# Side-chain swaps in a nanobody against a FeoA domain-containing protein

The starting design was a nanobody (VHH) that had no reliably predicted position on its target, a FeoA domain-containing protein from Bacillales.

Target sequence: MVLADVKAGISARIVDITQVSALVRRRLIDLDIMEGTVVRIKKILPFGGPYTLEAGGQIIGIRRNEAKQIKVVCE

Starting nanobody: EVQLVESGGGLVQPGRSLTLSCAASGSLTDDEILGWYRQAPGKQRELVAAIYGSGTDYADSVKGRFTISRDNAKNSIYLQMNSLRPEDTALYYCARGLTGPEMGTYWGQGTQVTVSS

The two are predicted to dock like this:
Amino acid sequence: MVLADVKAGISARIVDITQVSALVRRRLIDLDIMEGTVVRIKKILPFGGPYTLEAGGQIIGIRRNEAKQIKVVCE
Amino acid sequence: EVQLVESGGGLVQPGRSLTLSCAASGSLTDDEILGWYRQAPGKQRELVAAIYGSGTDYADSVKGRFTISRDNAKNSIYLQMNSLRPEDTALYYCARGLTGPEMGTYWGQGTQVTVSS
């Protein structure tokens, strides 16, 4: 499944980030978000707004199109 | 390069109110997640409140007491803190959450809030 399928409040483990652009993938890795990382969807902001997720004590905004390209498994 | 400058912190007694202000040195876009974080001594930085468009989100510990707002004309965001408690004592940071190639959270130097008798 993809990150865009995960409901708010649910944790998911990242399994593939190779489909996002090279720049976005670099930023994810710089933020210590890579395959194997567990993230929790904090809130899905309204009106087409970004996904917010908690990783490593930070709140990170992910665009919906990027969330559709990140493969995950729910825990 | 947008810089964030927090102000309005101070020493107050429990039960009192403070308003924190955050001024941006450049234009903020409507596509940014704006918010307030806080860090108490010995603890991790935590989200207090966030705003994106008309949507808001609050930490459970501050719901009903704190209100985030945004003034686009002044490139500013505010945190109204009511019914302050000693556990609200922390360094408070204004923050910008960017997405895409610049993804991450960017914050200023912080303003200290101390709630003590």

All structures and outcomes here were computed, and none was measured. Each design was made from the template, meaning the best design up to that point, and compared with it. Residues are numbered sequentially along each chain, not by an antibody scheme.

## Y52→R

The Y52→R variant was predicted to be a weaker binder than the template. The swap replaced an aromatic ring in CDR2, the second binding loop, with a flexible, positively charged side chain. Neither version docked convincingly, so contacts could not explain the loss. Y52 stayed.

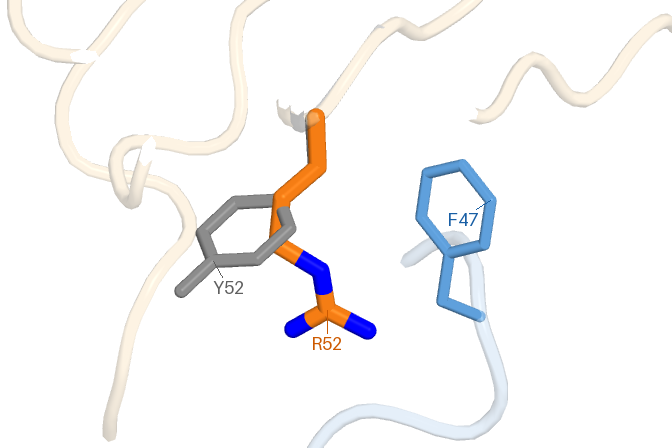
Y52→R near target F47, with the old binder laid onto the new pose, the old side chain in gray, the new one in orange and the target in blue. Each close-up shows one of several predicted models, with close polar atoms joined by dashes; some don't hold up in repeat predictions, and the text doesn't count them.

## D57→Y + G100→R

Against the target, D57→Y + G100→R made for a worse predicted binder. CDR2 traded an acid for an aromatic ring, while CDR3 traded a glycine for a long cationic chain. The pose remained uncertain, and neither swap could be blamed separately. Both were dropped.

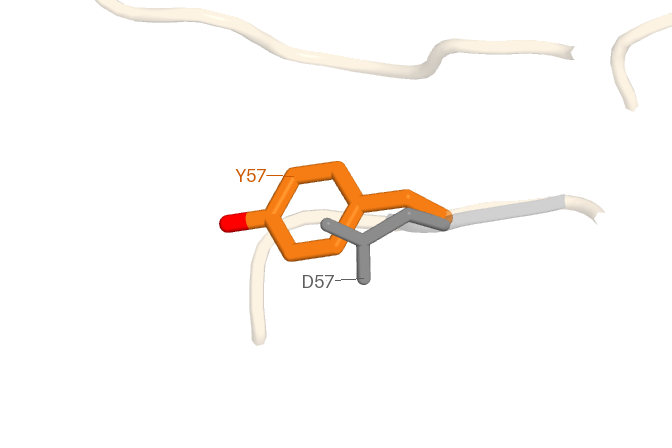
D57→Y, with the old binder laid onto the new pose and no target residue close enough to draw.

## E102→R

The model indicated that E102→R strengthened the interface. With this charge reversal in CDR3, the nanobody took up a well-defined pose in which R102 only grazed target R27. So slight a contact between like charges did not explain the gain. This design became the template.

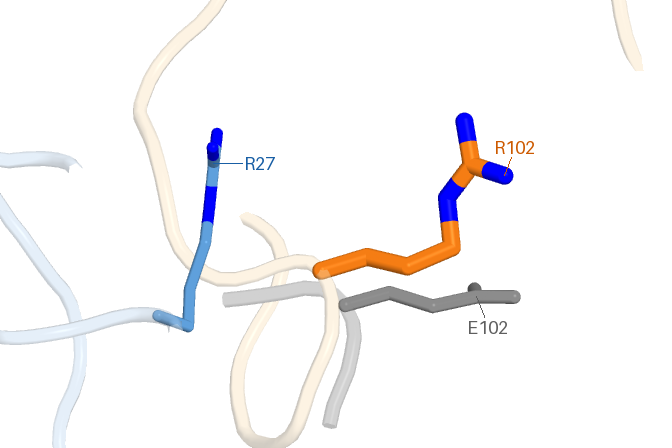
E102→R beside target R27.

## T99→L

Carrying T99→L, the binder was greatly impaired in predicted binding. In the template, T99 of CDR3 lay against target P50, G61 and R63; with leucine, the pose became unreliable. The larger, wholly nonpolar side chain may have fitted poorly into that space. T99 was retained.

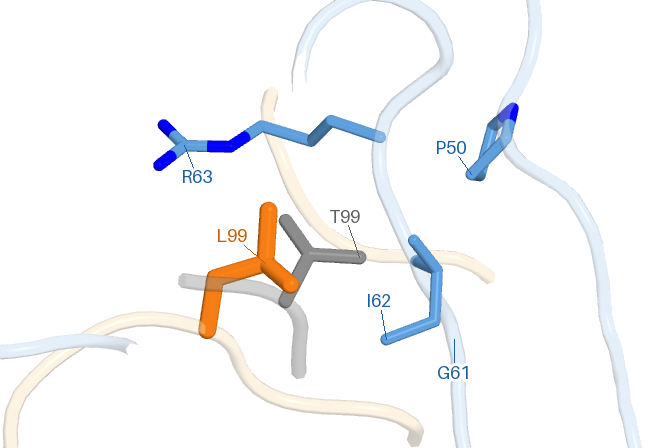
T99→L laid onto the earlier pose, among target P50, G61, I62 and R63.

## R102→Y

Against the template, the R102→Y variant lost heavily on predicted affinity. Arginine had merely brushed target R27, yet an aromatic ring in its place left the nanobody without a settled pose. That one contact could not account for so large an effect. The template kept R102.

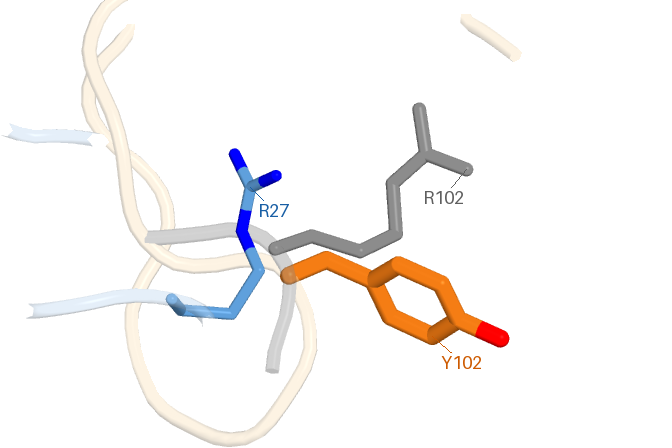
R102→Y beside target R27.

## T56→P

The T56→P variant was modelled as a much weaker binder than the template. T56 of CDR2 had made only glancing contact with target P46, and the variant could not be placed reliably. Proline restricts the backbone and lacks an amide hydrogen, so it may have distorted the loop. T56 stayed.

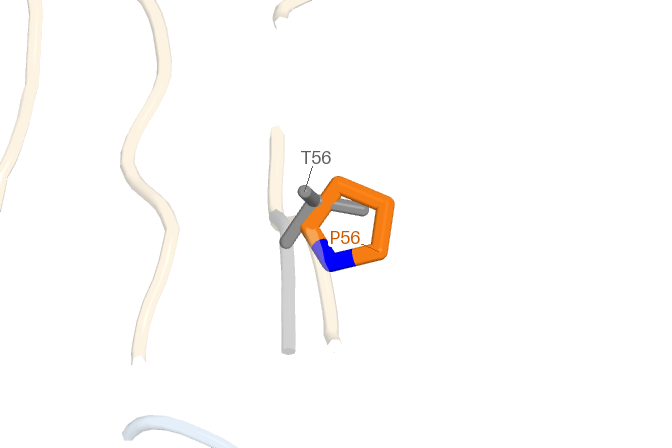
T56→P, with no target residue near enough to show.

## R102→D

R102→D made for a worse binder in the prediction. A short acid replaced the arginine that had skimmed target R27, and the docking became uncertain. Arginine had now outranked glutamate, tyrosine and aspartate in this background, although the contacts offered no reason. The template was unchanged.

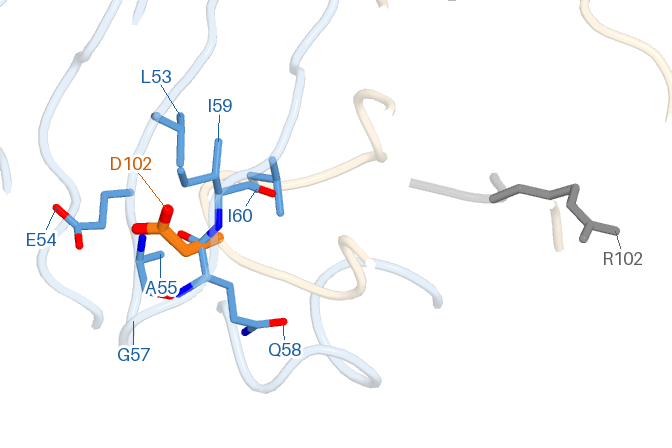
R102→D laid onto the earlier pose, with target residues including E54, Q58, I59 and I60.

## L98→F

According to the model, L98→F strengthened the interface. Leucine and phenylalanine at this CDR3 position both made only marginal contact with target G61, so no new interaction explained the gain. The ring may instead have helped to hold the loop in shape. F98 joined R102 in the template.

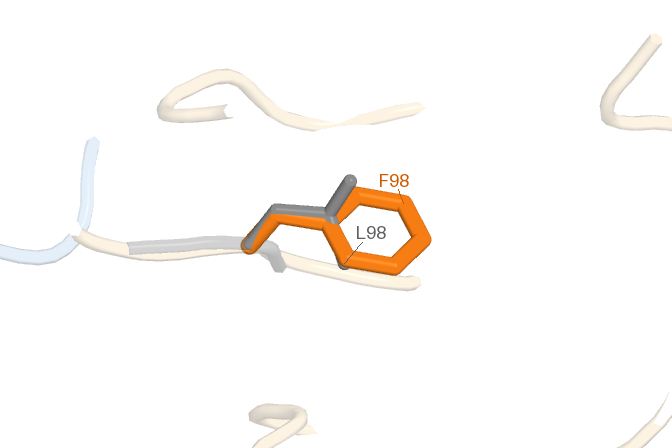
L98→F, with no target residue within drawing distance.

## T99→L in the F98 background

With T99→L, the binder was severely impaired in computed binding relative to the new template. Here T99 had rested on target P50, G61 and R63 and also formed a hydrogen bond to R63. Leucine has no hydroxyl to offer, and the defined pose was lost again. Both backgrounds thus suggested a need for a small, polar side chain, and T99 stayed.

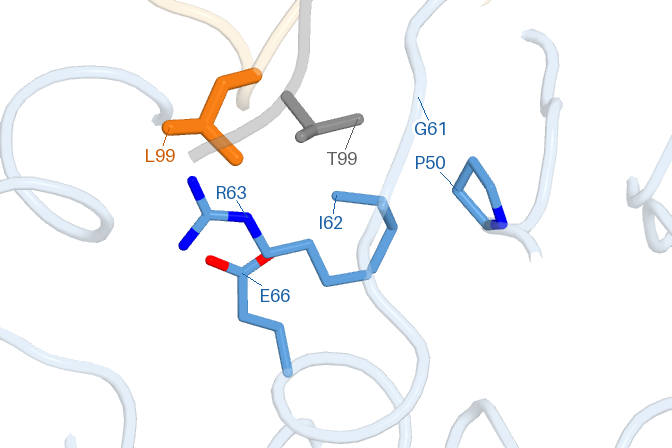
T99→L laid onto the earlier pose, with target P50, G61, I62, R63 and E66.

## M103→V

The M103→V variant lost to the template by a wide margin on predicted affinity. M103 of CDR3 had nestled against target L28, L31, I60 and I62, while its backbone formed a hydrogen bond to target R27. The valine version had no dependable pose. Short and branched near the backbone, valine probably could not reach across this hydrophobic patch as methionine did. M103 was kept.

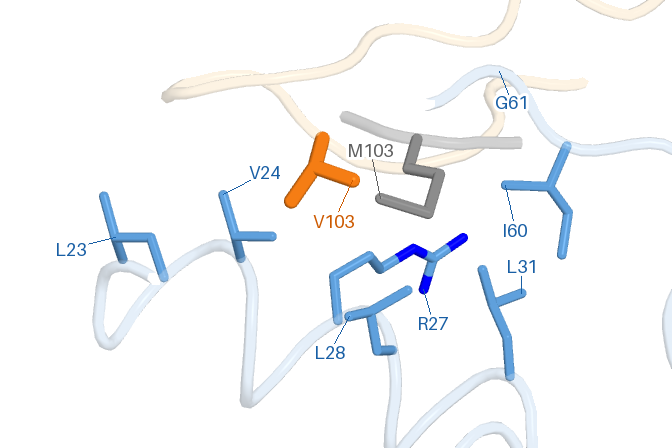
M103→V among target residues including R27, L28, L31 and I60.

## Y52→F

The Y52→F variant was about the same as the template in predicted binding. Both rings lay against target G49 and P50, and binder I33 gained a contact with target T52. The tyrosine hydroxyl therefore seemed to contribute little at this stage. With no clear advantage to the swap, Y52 remained.

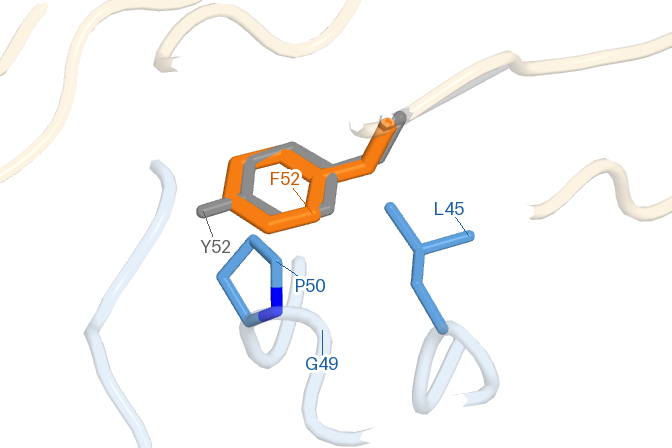
Y52→F beside target L45, G49 and P50.

## Y52→T + G55→H

Together, Y52→T + G55→H made for a worse modelled binder. The new threonine met target L45 and T52, whereas tyrosine had covered target G49 and P50. The histidine leaned on target L45, whereas glycine had just reached target P46 and F47.

The pose also shifted. Binder I33 moved from target L45 and P50 to I59, I60 and G61, and binder L47 lost touch with target K43. Removing the ring may have let the nanobody slide, but the two swaps were not tested apart. Neither was kept.

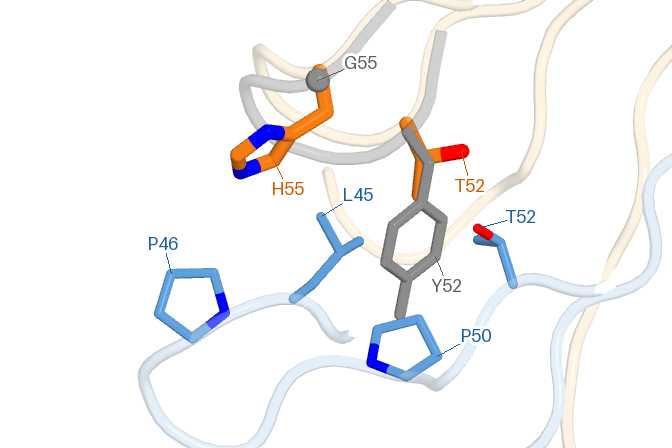
Y52→T + G55→H, with the old binder laid onto the new pose, near target L45, P46, P50 and T52.

## D57→E + F98→M

The model showed D57→E + F98→M weakening the interface greatly. D57 had formed a salt bridge with target K43, and F98 had lightly touched target G61; the variant had no trustworthy pose. The longer acid may have disturbed the bridge, or CDR3 may have missed its ring, but the causes could not be separated. Both swaps were discarded.

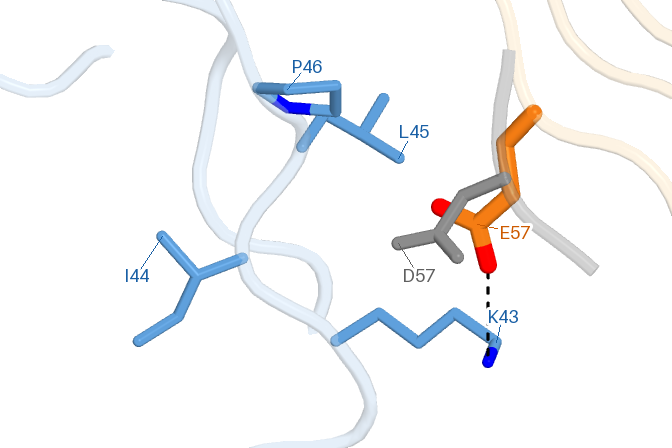
D57→E near target K43, I44, L45 and P46.

## G97→I

Carrying G97→I, the binder was improved in predicted binding. Glycine at this CDR3 position had made no lasting contact, whereas isoleucine packed against I60 on a target strand. The added side chain probably buried hydrophobic surface that glycine had left uncovered. I97 entered the template alongside F98 and R102.

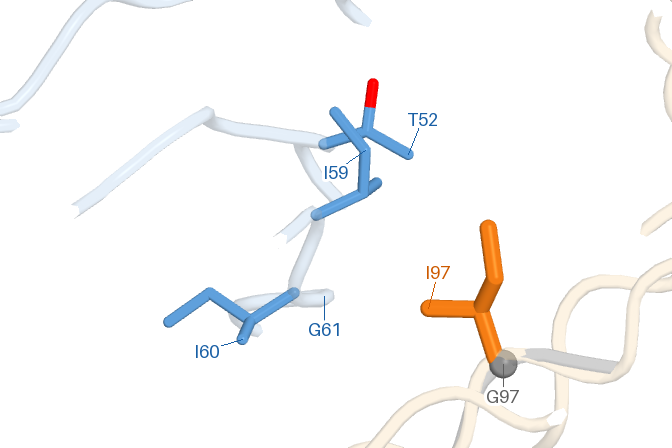
G97→I near target T52, I59, I60 and G61.

## G100→Q

Against the template, the G100→Q variant lost badly on computed affinity. Glycine had only skirted target V24, R27, R63 and E66. Glutamine pressed against target V24, I62, R63 and E66 and made hydrogen bonds with target R63 and N65. Binder Y37 and I97 also gained contact with target I59, and the backbone of binder R102 hydrogen-bonded to target R27.

However, binder M103 lost its packing against target L31 and I62. The bulkier residue may have levered methionine partly off its hydrophobic patch, at a cost that the new contacts did not repay. G100 stayed.

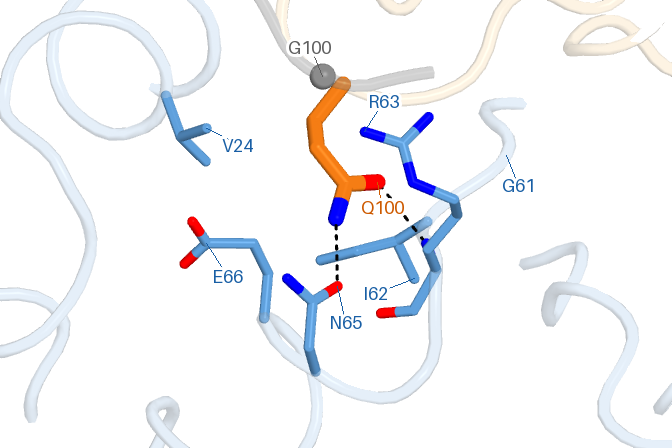
G100→Q among target V24, G61, I62, R63, N65 and E66.

## D57→W + R102→E

The D57→W + R102→E variant was predicted to be a stronger binder than the template. Tryptophan gave up the salt bridge to target K43, but kept aspartate's packing against K43 and P46 and added target L45. Binder Y52 gained packing on target P46 and a hydrogen bond to its backbone, while binder T99 lost contact with target P50. Like arginine, the restored E102 scarcely touched target R27.

A broad ring over this largely nonpolar surface was a plausible source of the gain, but neither swap was isolated in this background. Both were carried forward.

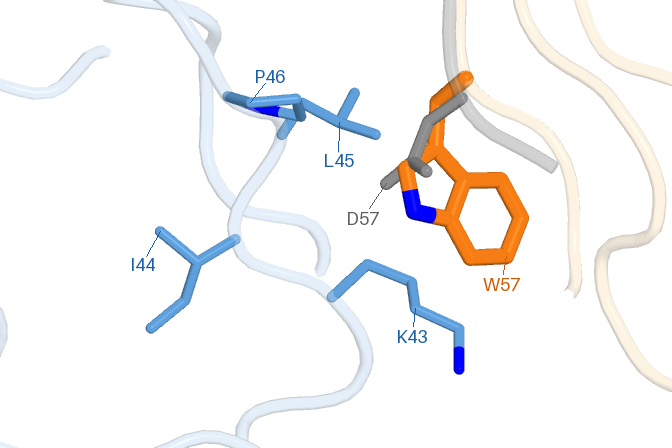
D57→W near target K43, I44, L45 and P46.

## Y52→K

Against the target, Y52→K made for a far worse predicted binder. Tyrosine had covered target L45, P46, G49 and P50 and hydrogen-bonded to the P46 backbone. Lysine met only target F47, and binder I97 lost its hold on target I60. A slender, charged chain appeared to be a poor substitute for a flat ring on this surface. Y52 was retained.

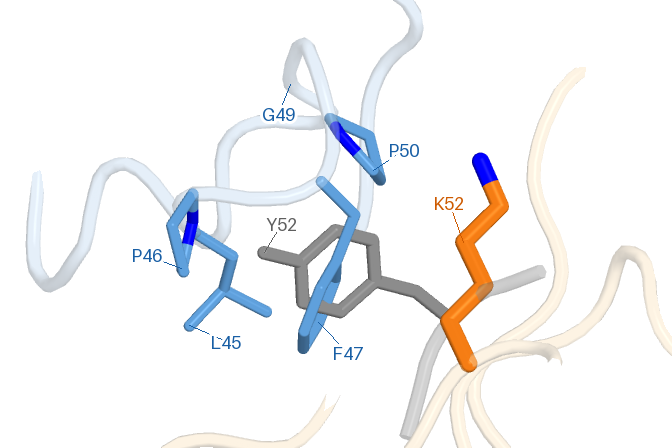
Y52→K near target L45, P46, F47, G49 and P50.

## D57→W + G97→I + L98→F in the whole complex

The best design was the one produced by D57→W + R102→E. It had a confidently modelled interface and was predicted to bind far better than the start. Because position 102 had returned to glutamate, its net changes were D57→W + G97→I + L98→F.

Final nanobody: EVQLVESGGGLVQPGRSLTLSCAASGSLTDDEILGWYRQAPGKQRELVAAIYGSGTWYADSVKGRFTISRDNAKNSIYLQMNSLRPEDTALYYCARIFTGPEMGTYWGQGTQVTVSS

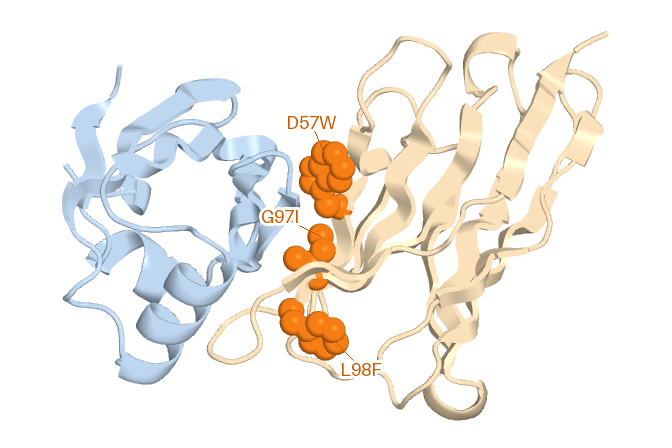
The whole final complex, with the target in pale blue, the binder in pale orange and the side chains that differ from the start as orange spheres.

## What the target wanted from a binder

Along the target stretch from K43 to P50, the predictions favored aromatic and nonpolar cover, supplied by binder I33, Y52 and W57. Position 52 did best with a ring, and phenylalanine matched tyrosine where it was tried. The support for W57 came only from a paired swap.

In CDR3, they favored a long hydrophobic side chain at 103 to reach target L28, L31, I60 and I62, and isoleucine at 97 against target I60. Position 99 suited a small hydrogen-bonding residue beside target R63, and position 100 did best as glycine. Binder P101 on target L23 and V24, with binder T105 and W107 at target I59, completed the interface but were never varied. Phenylalanine was preferred at 98 despite little contact, while position 102 was sensitive but did not require a positive charge.

The predictions disfavored arginine or lysine at binder position 52, proline at 56, leucine at 99, added bulk at 100, tyrosine or aspartate at 102, and valine at 103. Extra contacts alone did not ensure better predicted binding, particularly when M103 lost part of its hydrophobic packing.